User: The target is primosomal replication protein N from Betaproteobacteria, and the binder is an antibody Fv with two chains, VH and VL.
Target sequence: MLTGKLLELAALRYTPAGIPALNFRIVHHSQQVEAGSPRLVECEMPALALGQTALLLAGAKPGDALRLTGFLAAKSLKSRTPVLHVNEIEFLEGIDHGI
Starting Fv: VH: QVQLVQSGAEVKKPGSSVKVSCKASGGTSRFAFYGWVRQAPGQGLEWVGSVLQVYGETNYARKFQGRVTITADKSSNIAYMELTSLRFEDTAVYYCARSRLKVRPGEYPTLIIYFTVWGQGTTVTVSS VL: QSALTQPPSASGSPGQSVTISCTGTYNDVGGFDYASWYQQHAGKVPKLMIFEDSKRPSGVPDRFSGSKSGNTASLTVSGLQAEDEADYYCSSYDNNNKIMVFGGGTKLTVL

In silico complex, binder last:
Amino acid sequence: MLTGKLLELAALRYTPAGIPALNFRIVHHSQQVEAGSPRLVECEMPALALGQTALLLAGAKPGDALRLTGFLAAKSLKSRTPVLHVNEIEFLEGIDHGI
Amino acid sequence: QVQLVQSGAEVKKPGSSVKVSCKASGGTSRFAFYGWVRQAPGQGLEWVGSVLQVYGETNYARKFQGRVTITADKSSNIAYMELTSLRFEDTAVYYCARSRLKVRPGEYPTLIIYFTVWGQGTTVTVSS
Amino acid sequence: QSALTQPPSASGSPGQSVTISCTGTYNDVGGFDYASWYQQHAGKVPKLMIFEDSKRPSGVPDRFSGSKSGNTASLTVSGLQAEDEADYYCSSYDNNNKIMVFGGGTKLTVL
């Protein structure tokens, strides 16, 4: 599970099987405790949405807040760059307490 | 926190129309899902319809199809429900409610909708 | 046609546990998806008590618990208190028809 803000959103495309696909990037910021010490965390993650989720996400814009759940896979057989394959998307609001 | 404030009570004659507003404030998202739920005196909660703000996509309960129009104004964060050809049985409290949009992708994509925020309700009384 | 069936009433004495059932009747393998429960005191607006079958919003006491097995969702109120007397509605979003479905409601009486 990864929370962050939409950084980049590619154009909607379709796989050879006709499935909608959307590549995007998310930027994550948090404060974590590591070995008893606080740490500020920032990272970027390339991600992929397929199907109806891709169609819905196509209306998003940079800065939109998201919570993503999915799995990591290599970008290609030749590239080990991880891509987050999204199983679940939640579109977050600016103030979100209790849920 | 998101808060929903609805327009005031209305007294209407049969055959007329009513338009209820619902203004969202605090932490709003472009992917807000607004629902309209009514409750007649002494009765349970009844679904009227919805709008997904970002796309303006609406879906109405079959009972209200042709008589209801639900809209959302992205720039003002106000959702509206208009019900026409009012009947005595339309007398009820009308609630707007708001959900974040959550999607579980798969072979059969599933929207997960639950209303975390409710407006205070708008009493609509239809009487001659 | 989607429907959620609840008993019209339930009761218990203070300190007891009460379980309210909610059974889906629409033609889906596995029944309805992701139950929610709303509490409504007389004259008040509904309040979300349980979402996604068993999750509790912040501020909802842990004596409120939810579960779902097959086509039936359950709300359990343990350690029953006088203020728990209210109407309880189950709900689920019907993705096939793109409508929210509410159960008929259960009036919980604390004896």
Which part of the target does the Fv sit on?

Expert: It sits on a patch built from a helical stretch around Gln52 to Gly59, a strand from Val86 to Phe91, and the loop after it, Leu92 to Gly94. The patch mixes greasy residues (Leu56, Phe91) with acidic ones (Glu88, Glu90, Glu93), while Lys61 and Arg67 add positive charge. In the starting model VH makes the contacts, mostly through CDR-H1 and CDR-H3. Residues are numbered sequentially along each chain. Every structure and outcome discussed here is computed by a structure prediction model; no assay has measured any binding.

User: Start with a variant carrying two mutations in CDR-H1 of VH, S29A and F31R. One removes a hydroxyl, and the other swaps an aromatic ring for a positive charge. What is predicted?

Expert: This variant is expected to be a far weaker binder, so the starting design stays the reference. In the reference, VH Ser29 hydrogen-bonds to the backbone of the target's Leu92 and touches Glu93, while VH Phe31 lies against Leu56, Gly59, Ala60 and Phe91. The model offers no trustworthy placement for the new side chains. A likely problem is putting a charge where a greasy ring sat, but the two mutations came together, so the blame can't be divided.

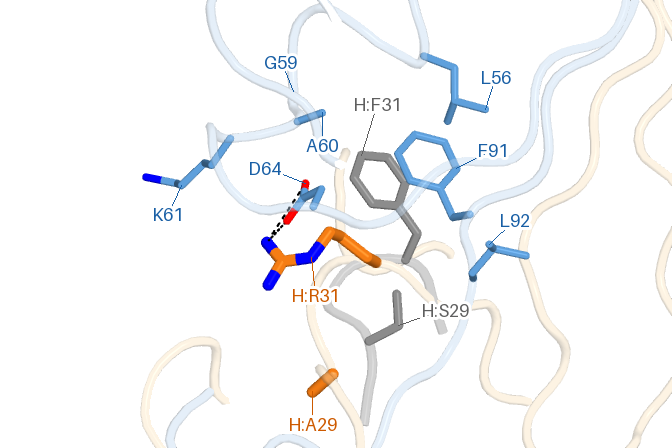
S29A and F31R in VH, near target residues Leu56, Gly59, Ala60, Lys61, Asp64, Phe91 and Leu92; old side chains are gray, new ones orange and target residues blue. These views use one predicted model apiece and draw its polar contacts as dashes; some don't hold up in repeat predictions, and the text doesn't count them.

User: Now T116A, late in CDR-H3 of VH, which trims a small polar residue to a smaller one.

Expert: No real change in binding is expected, and the reference stays as it was. Neither VH Thr116 nor the new alanine has a steady contact with the target, which probably explains the flat result.

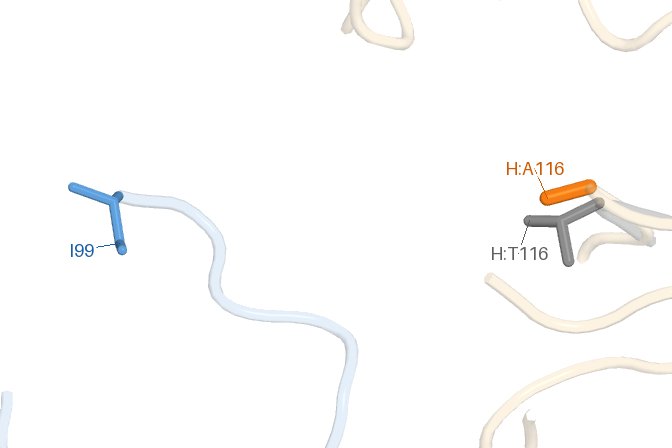
T116A in VH, with target residue Ile99.

User: P109L, also in CDR-H3 of VH, replaces a rigid proline with a longer, flexible greasy residue. How does it fare?

Expert: It is expected to be a much stronger binder, and it becomes the new reference. VH Pro109 touches only the target's Gln52. Leu109 keeps that contact and adds Thr53 and Leu56, so the gain plausibly comes from more greasy surface being covered, Leu56 above all. One less welcome change appears elsewhere: VH Arg30 now lies near the like-charged Lys61.

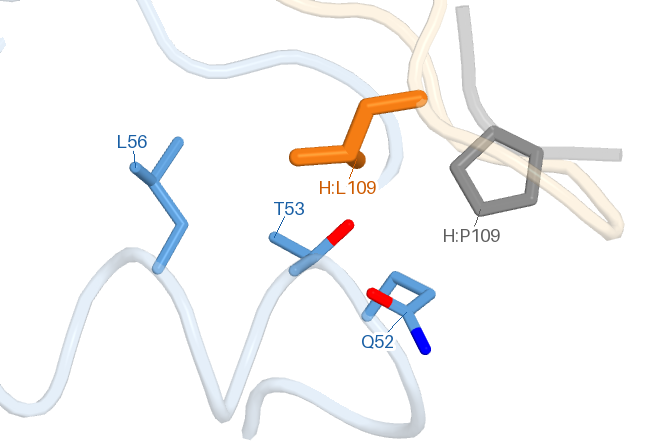
P109L in VH, with target residues Gln52, Thr53 and Leu56.

User: With Leu109 in place, what does P105A do? It is in CDR-H3 of VH too, and it shrinks a proline to alanine.

Expert: A stronger binder is expected, so Ala105 joins Leu109 in the reference. VH Pro105 only rests against the target's Asn87. Ala105 keeps that contact and adds a backbone-to-backbone hydrogen bond with the same residue. Proline's backbone is poorly suited to such bonds, which may be why the smaller residue does better. VH Arg104 loses some contact with Glu88 but keeps its salt bridge.

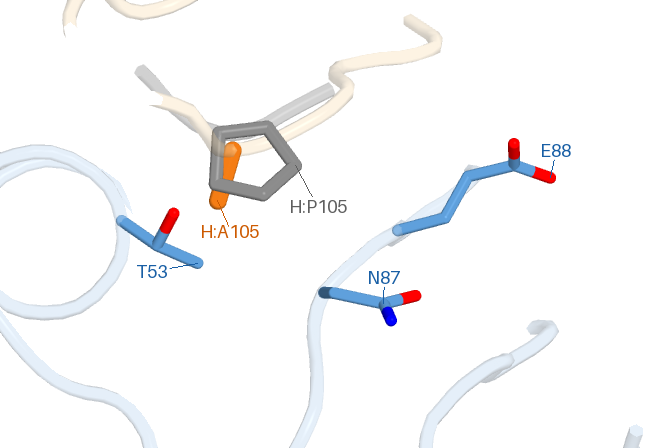
P105A in VH, with target residues Thr53, Asn87 and Glu88.

User: Turn to VL. S58D puts a negative charge in CDR-L2.

Expert: The two designs are predicted to bind about equally well, and the reference is kept. VL residue 58 has no steady target contact as serine or as aspartate, so the added charge probably has little to act on. A salt bridge between VH Arg100 and the target's Asp96 disappears, without a visible cost in the prediction.

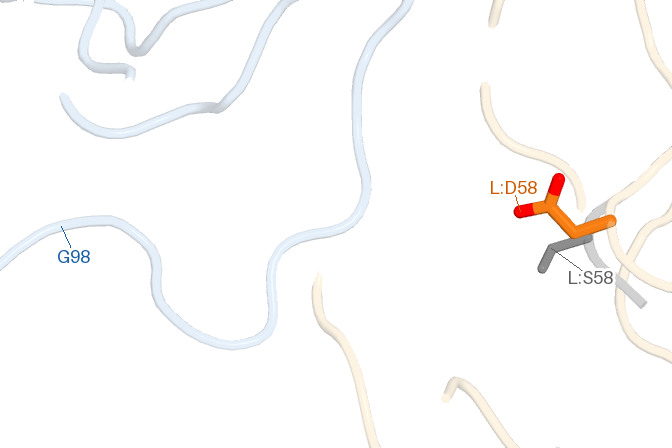
S58D in VL, with target residue Gly98.

User: Back to CDR-H1 of VH: F31M trades the ring for a flexible, still greasy chain.

Expert: A weaker binder is expected, and Phe31 stays in the reference. Met31 still touches the target's Leu56, Gly59 and Phe91 but loses Ala60. Methionine is greasy yet has no aromatic ring, so the flat ring itself may matter here.

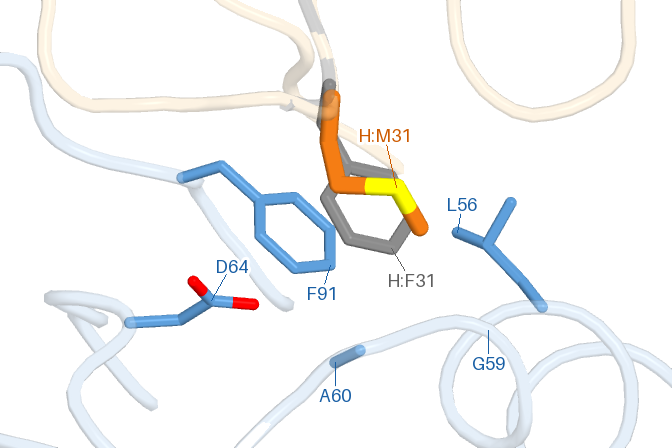
F31M in VH, with target residues Leu56, Gly59, Ala60, Asp64 and Phe91.

User: Next, a pair in VH: G27R in CDR-H1 and R104H in CDR-H3. One adds a large positive side chain, the other shortens one.

Expert: Predicted binding is about level with the reference, which does not change. VH Gly27 has only a slight contact with the target's Glu93. Arg27 reaches Gly94 and His97 and forms a backbone-to-backbone hydrogen bond with Gly94. Meanwhile VH Arg104 gives up its salt bridge with Glu88, and His104 hydrogen-bonds to the backbone of Asn87 instead. Gains and losses may offset each other, but the pair can't show that.

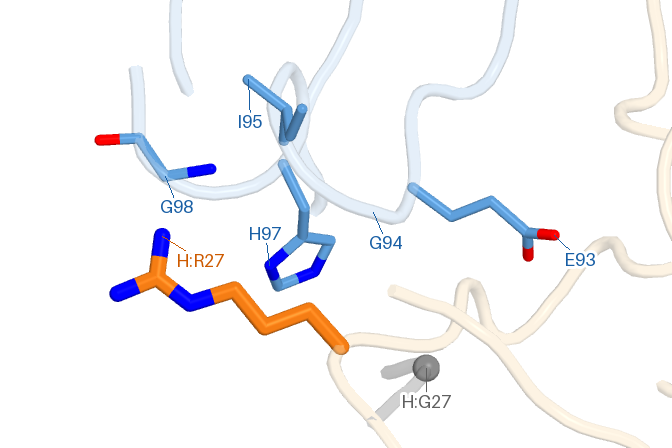
G27R in VH, from the variant that also carries R104H, with target residues Glu93, Gly94, Ile95, His97 and Gly98.

User: F31L is another greasy replacement at VH position 31, this time branched and compact.

Expert: The variant is expected to be a far weaker binder, so the reference holds. Leu31 keeps the target's Ala60 and Phe91 but loses Leu56 and Gly59, and nearby VH Arg30 loses its hydrogen bond to the backbone of Gly59. Leucine is smaller than phenylalanine and has no ring, which fits the lost contacts.

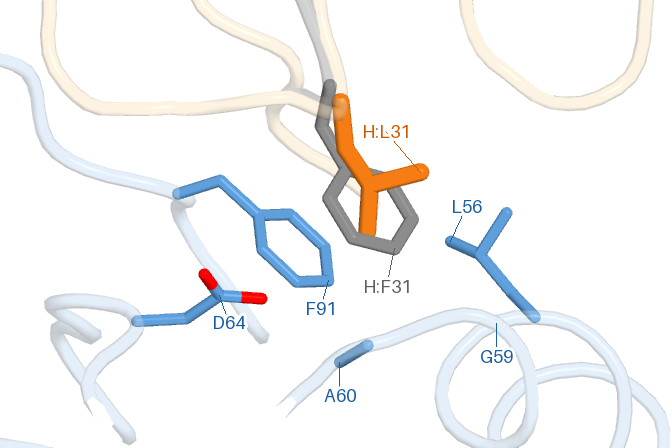
F31L in VH, with target residues Leu56, Gly59, Ala60, Asp64 and Phe91.

User: Another VH pair: Y55S in CDR-H2, a large cut in size, and R104N in CDR-H3, which removes a positive charge.

Expert: A weaker binder is expected, and neither mutation is kept. VH Tyr55 hydrogen-bonds to the backbone of the target's Leu55, Leu56 and Gly59; Ser55 has no steady contact. Asn104 still touches Glu88 but, being uncharged, can't keep the salt bridge. Either loss could matter, and this variant alone doesn't separate them.

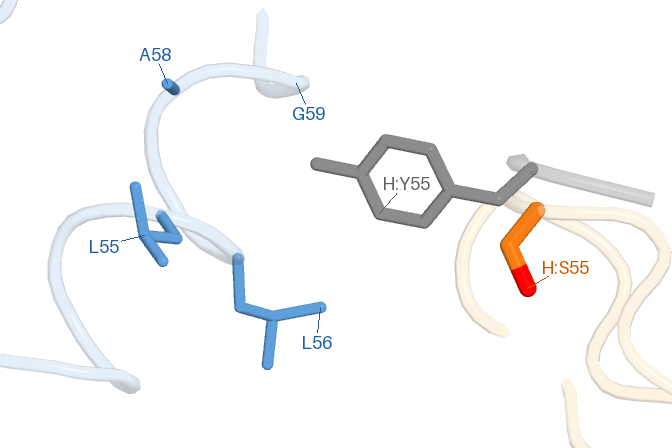
Y55S in VH, from the variant that also carries R104N, with target residues Leu55, Leu56, Ala58 and Gly59.

User: S29N in CDR-H1 and Y108P in CDR-H3, both in VH, come together. One lengthens a polar side chain, and the other replaces an aromatic residue with proline.

Expert: Predicted binding improves, and both mutations enter the reference. VH Ser29 contacts the target's Glu93, partly through its own backbone. The longer Asn29 side chain hydrogen-bonds to Glu93 and to the backbone of Phe91, and also touches Leu92. VH Tyr108 has no steady contact, and Pro108 only grazes Gln52. Nearby, VH Thr28 gains a backbone-to-backbone hydrogen bond with Gly94, and VH Arg100 a salt bridge with Glu93. The contacts point towards Asn29, but Pro108's share is unknown.

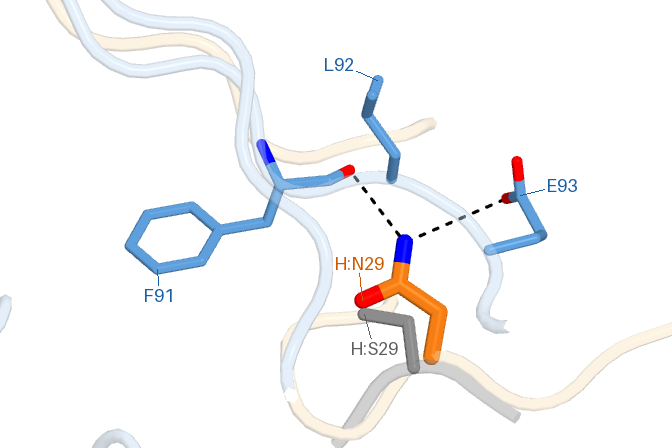
S29N in VH, from the variant that also carries Y108P, with target residues Phe91, Leu92 and Glu93.

User: Position 105 in CDR-H3 of VH returns with A105R, a long, charged side chain in place of a tiny one.

Expert: Hardly any difference is predicted, so Ala105 remains. Arg105 keeps the backbone-to-backbone hydrogen bond with the target's Asn87 and adds one from its side chain. That extra bond brings no visible benefit, perhaps because the backbone bond is the part that counts.

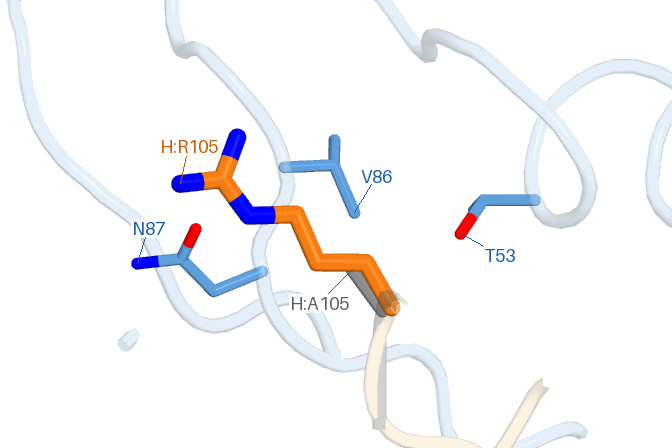
A105R in VH, with target residues Thr53, Val86 and Asn87.

User: T28M, in CDR-H1 of VH, swaps a small polar residue for a long greasy one.

Expert: It is expected to be a weaker binder, and the reference keeps Thr28. Met28 loses the backbone-to-backbone hydrogen bond with the target's Gly94 and has no steady contact of its own. Next to it, VH Asn29 drops its hydrogen bond to Glu93 and trades the one to the backbone of Phe91 for one to that of Leu92. The longer side chain may not fit here without shifting the loop.

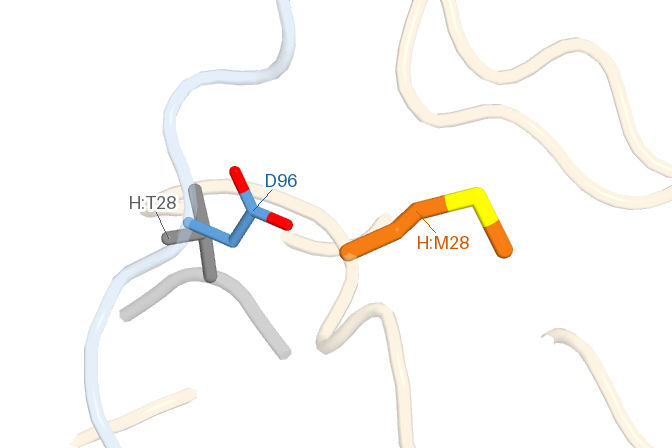
T28M in VH, with the old binder laid onto the new pose and target residue Asp96 drawn.

User: K102H, in CDR-H3 of VH, replaces a long positive chain with a shorter polar ring.

Expert: The prediction puts it level with the reference, which is unchanged. VH Lys102 rests against the target's Glu90. His102 does so too, and also touches and hydrogen-bonds to Glu88. Both side chains are polar and can suit an acidic surface, which may be why the swap is tolerated.

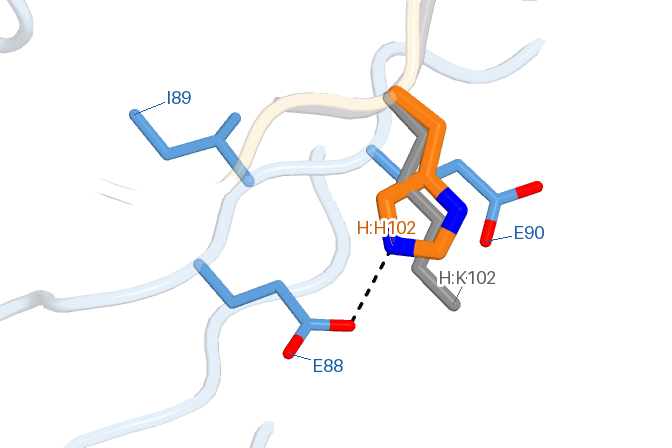
K102H in VH, with target residues Glu88, Ile89 and Glu90.

User: Two neighbours in CDR-H3 of VH change at once: R100P removes a positive charge, and L101E turns a greasy residue negative.

Expert: This variant is expected to be a far weaker binder, and the reference stands. VH Arg100 forms salt bridges with the target's Glu90 and Glu93; Pro100 has only marginal contact. VH Leu101 covers Leu56 and Phe91, while Glu101 loses Leu56 but keeps its backbone-to-backbone hydrogen bond with Phe91. Losing a positive charge and gaining a negative one on an acidic patch probably hurts, though the two effects can't be separated.

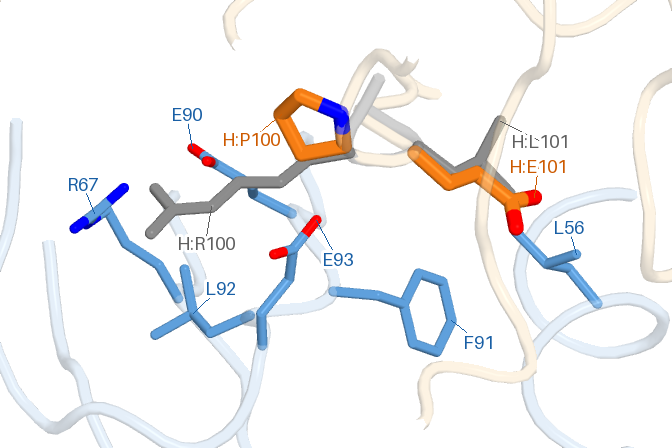
R100P and L101E in VH, with target residues Leu56, Arg67, Glu90, Phe91, Leu92 and Glu93.

User: V103W and R104H, also neighbours in CDR-H3 of VH, pair a much bulkier aromatic residue with a shorter polar one.

Expert: A far weaker binder is expected, so neither is adopted. That is striking, because Trp103 touches more of the target than VH Val103 does, adding Thr53, Leu57 and Phe91 to Leu56 and Ile89. His104 hydrogen-bonds to Glu88 in place of Arg104's salt bridge. Elsewhere, VH Phe31 loses Leu56, and VH Arg100 its salt bridge with Glu93. Tryptophan's bulk may disturb these neighbours, but the pair leaves that unproven.

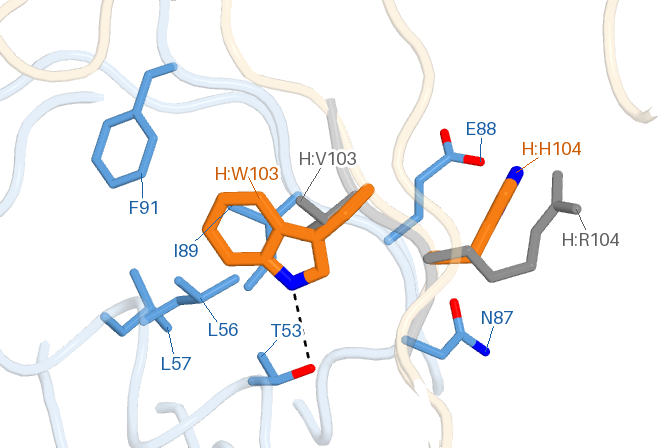
V103W and R104H in VH, with target residues Thr53, Leu56, Leu57, Asn87, Glu88, Ile89 and Phe91.

User: What about Y55S by itself, in CDR-H2 of VH?

Expert: Alone, it is predicted to bind about as well as the reference, which keeps Tyr55. Ser55 again loses every steady contact, including the hydrogen bonds to the backbone of the target's Leu55, Leu56 and Gly59, and VH Arg30 loses its bond to Gly59 as well. The contacts don't explain why this costs so little. The result casts suspicion on R104N in the earlier pair, although the reference has changed since then.

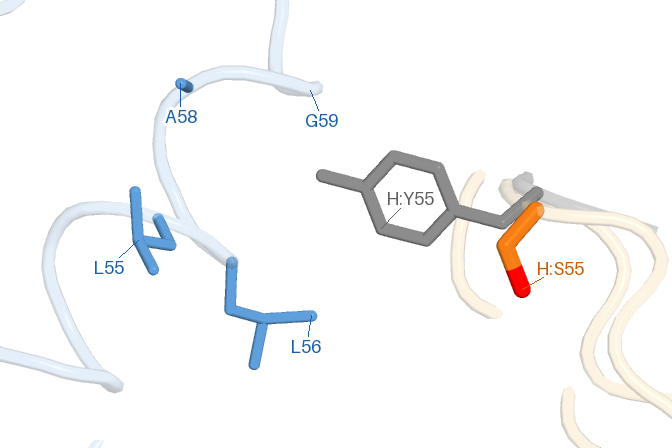
Y55S in VH, with target residues Leu55, Leu56, Ala58 and Gly59.

User: E107Q, in CDR-H3 of VH, removes a negative charge and keeps nearly the same size.

Expert: Little or no change is expected, and Glu107 stays. Its side chain hydrogen-bonds to the backbone of the target's Gln52, whereas Gln107 makes only glancing contact there. That bond seems to add little to the predicted binding.

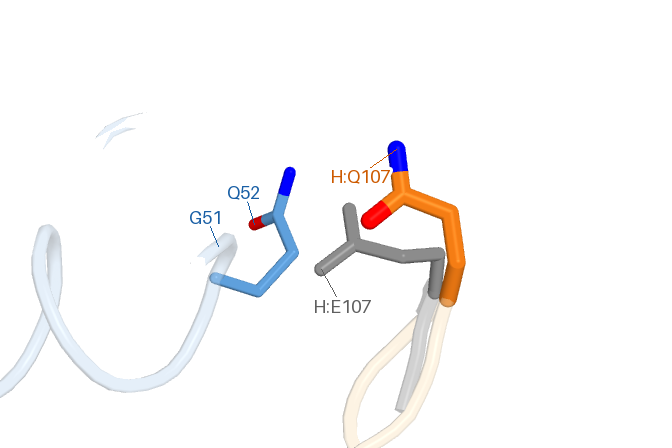
E107Q in VH, with target residues Gly51 and Gln52.

User: And T28V, in CDR-H1 of VH, which exchanges a hydroxyl for a methyl at almost the same size?

Expert: The variant is expected to match the reference, which again stays put. Val28 keeps the backbone-to-backbone hydrogen bond with the target's Gly94. Threonine's hydroxyl therefore looks dispensable, while a compact side chain appears to suit this spot.

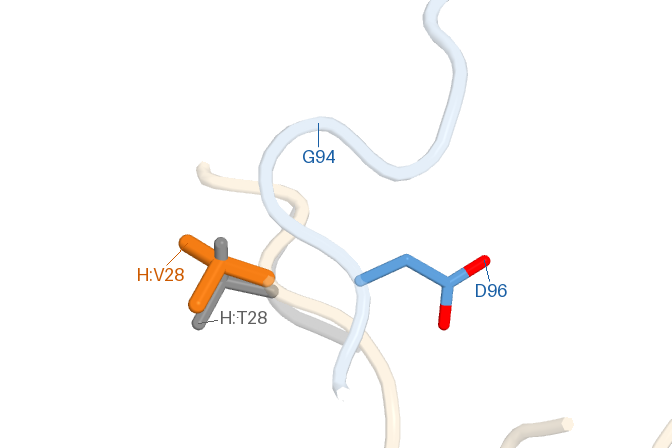
T28V in VH, with target residues Gly94 and Asp96.

User: Which design comes out best overall, and what does this target want from a binder?

Expert: The best is the reference carrying S29N, P105A, Y108P and P109L, all in VH. It is expected to be a much stronger binder than the starting Fv.
Final Fv: VH: QVQLVQSGAEVKKPGSSVKVSCKASGGTNRFAFYGWVRQAPGQGLEWVGSVLQVYGETNYARKFQGRVTITADKSSNIAYMELTSLRFEDTAVYYCARSRLKVRAGEPLTLIIYFTVWGQGTTVTVSS VL: QSALTQPPSASGSPGQSVTISCTGTYNDVGGFDYASWYQQHAGKVPKLMIFEDSKRPSGVPDRFSGSKSGNTASLTVSGLQAEDEADYYCSSYDNNNKIMVFGGGTKLTVL

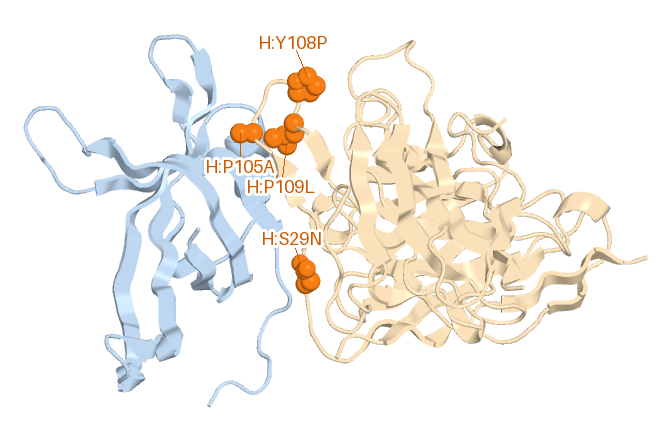
The whole final complex, with the target in pale blue, the binder in pale orange and the side chains that differ from the start as orange spheres.

User: Which lessons carry over?

Expert: The predictions favor an aromatic ring at VH position 31, against the target's Leu56, Gly59, Ala60 and Phe91: methionine and leucine both do worse there, and arginine fails alongside S29A. They favor leucine at 109, which reaches Leu56, and a residue other than proline at 105, where alanine and arginine both bond with Asn87 through the backbone. At 28, a compact side chain is preferred to methionine.

Some lessons are less certain because mutations came together. Asn29 looks useful beside Glu93, but it arrived with Pro108. Arg100 and Leu101 seem to suit the acidic and greasy parts of the patch, but they were only changed as a pair. Arg104 faces Glu88, and its replacements always came with another mutation, with results from neutral to far worse.

Lys102, Tyr55 and Glu107 tolerate the single swaps tried, despite touching the target. What the predictions advise against is losing the ring at 31, placing a long greasy chain at 28, removing positive charge near Glu90 and Glu93, and assuming that more contact means stronger binding: the variant with Trp103 gains contacts and is still expected to be far weaker.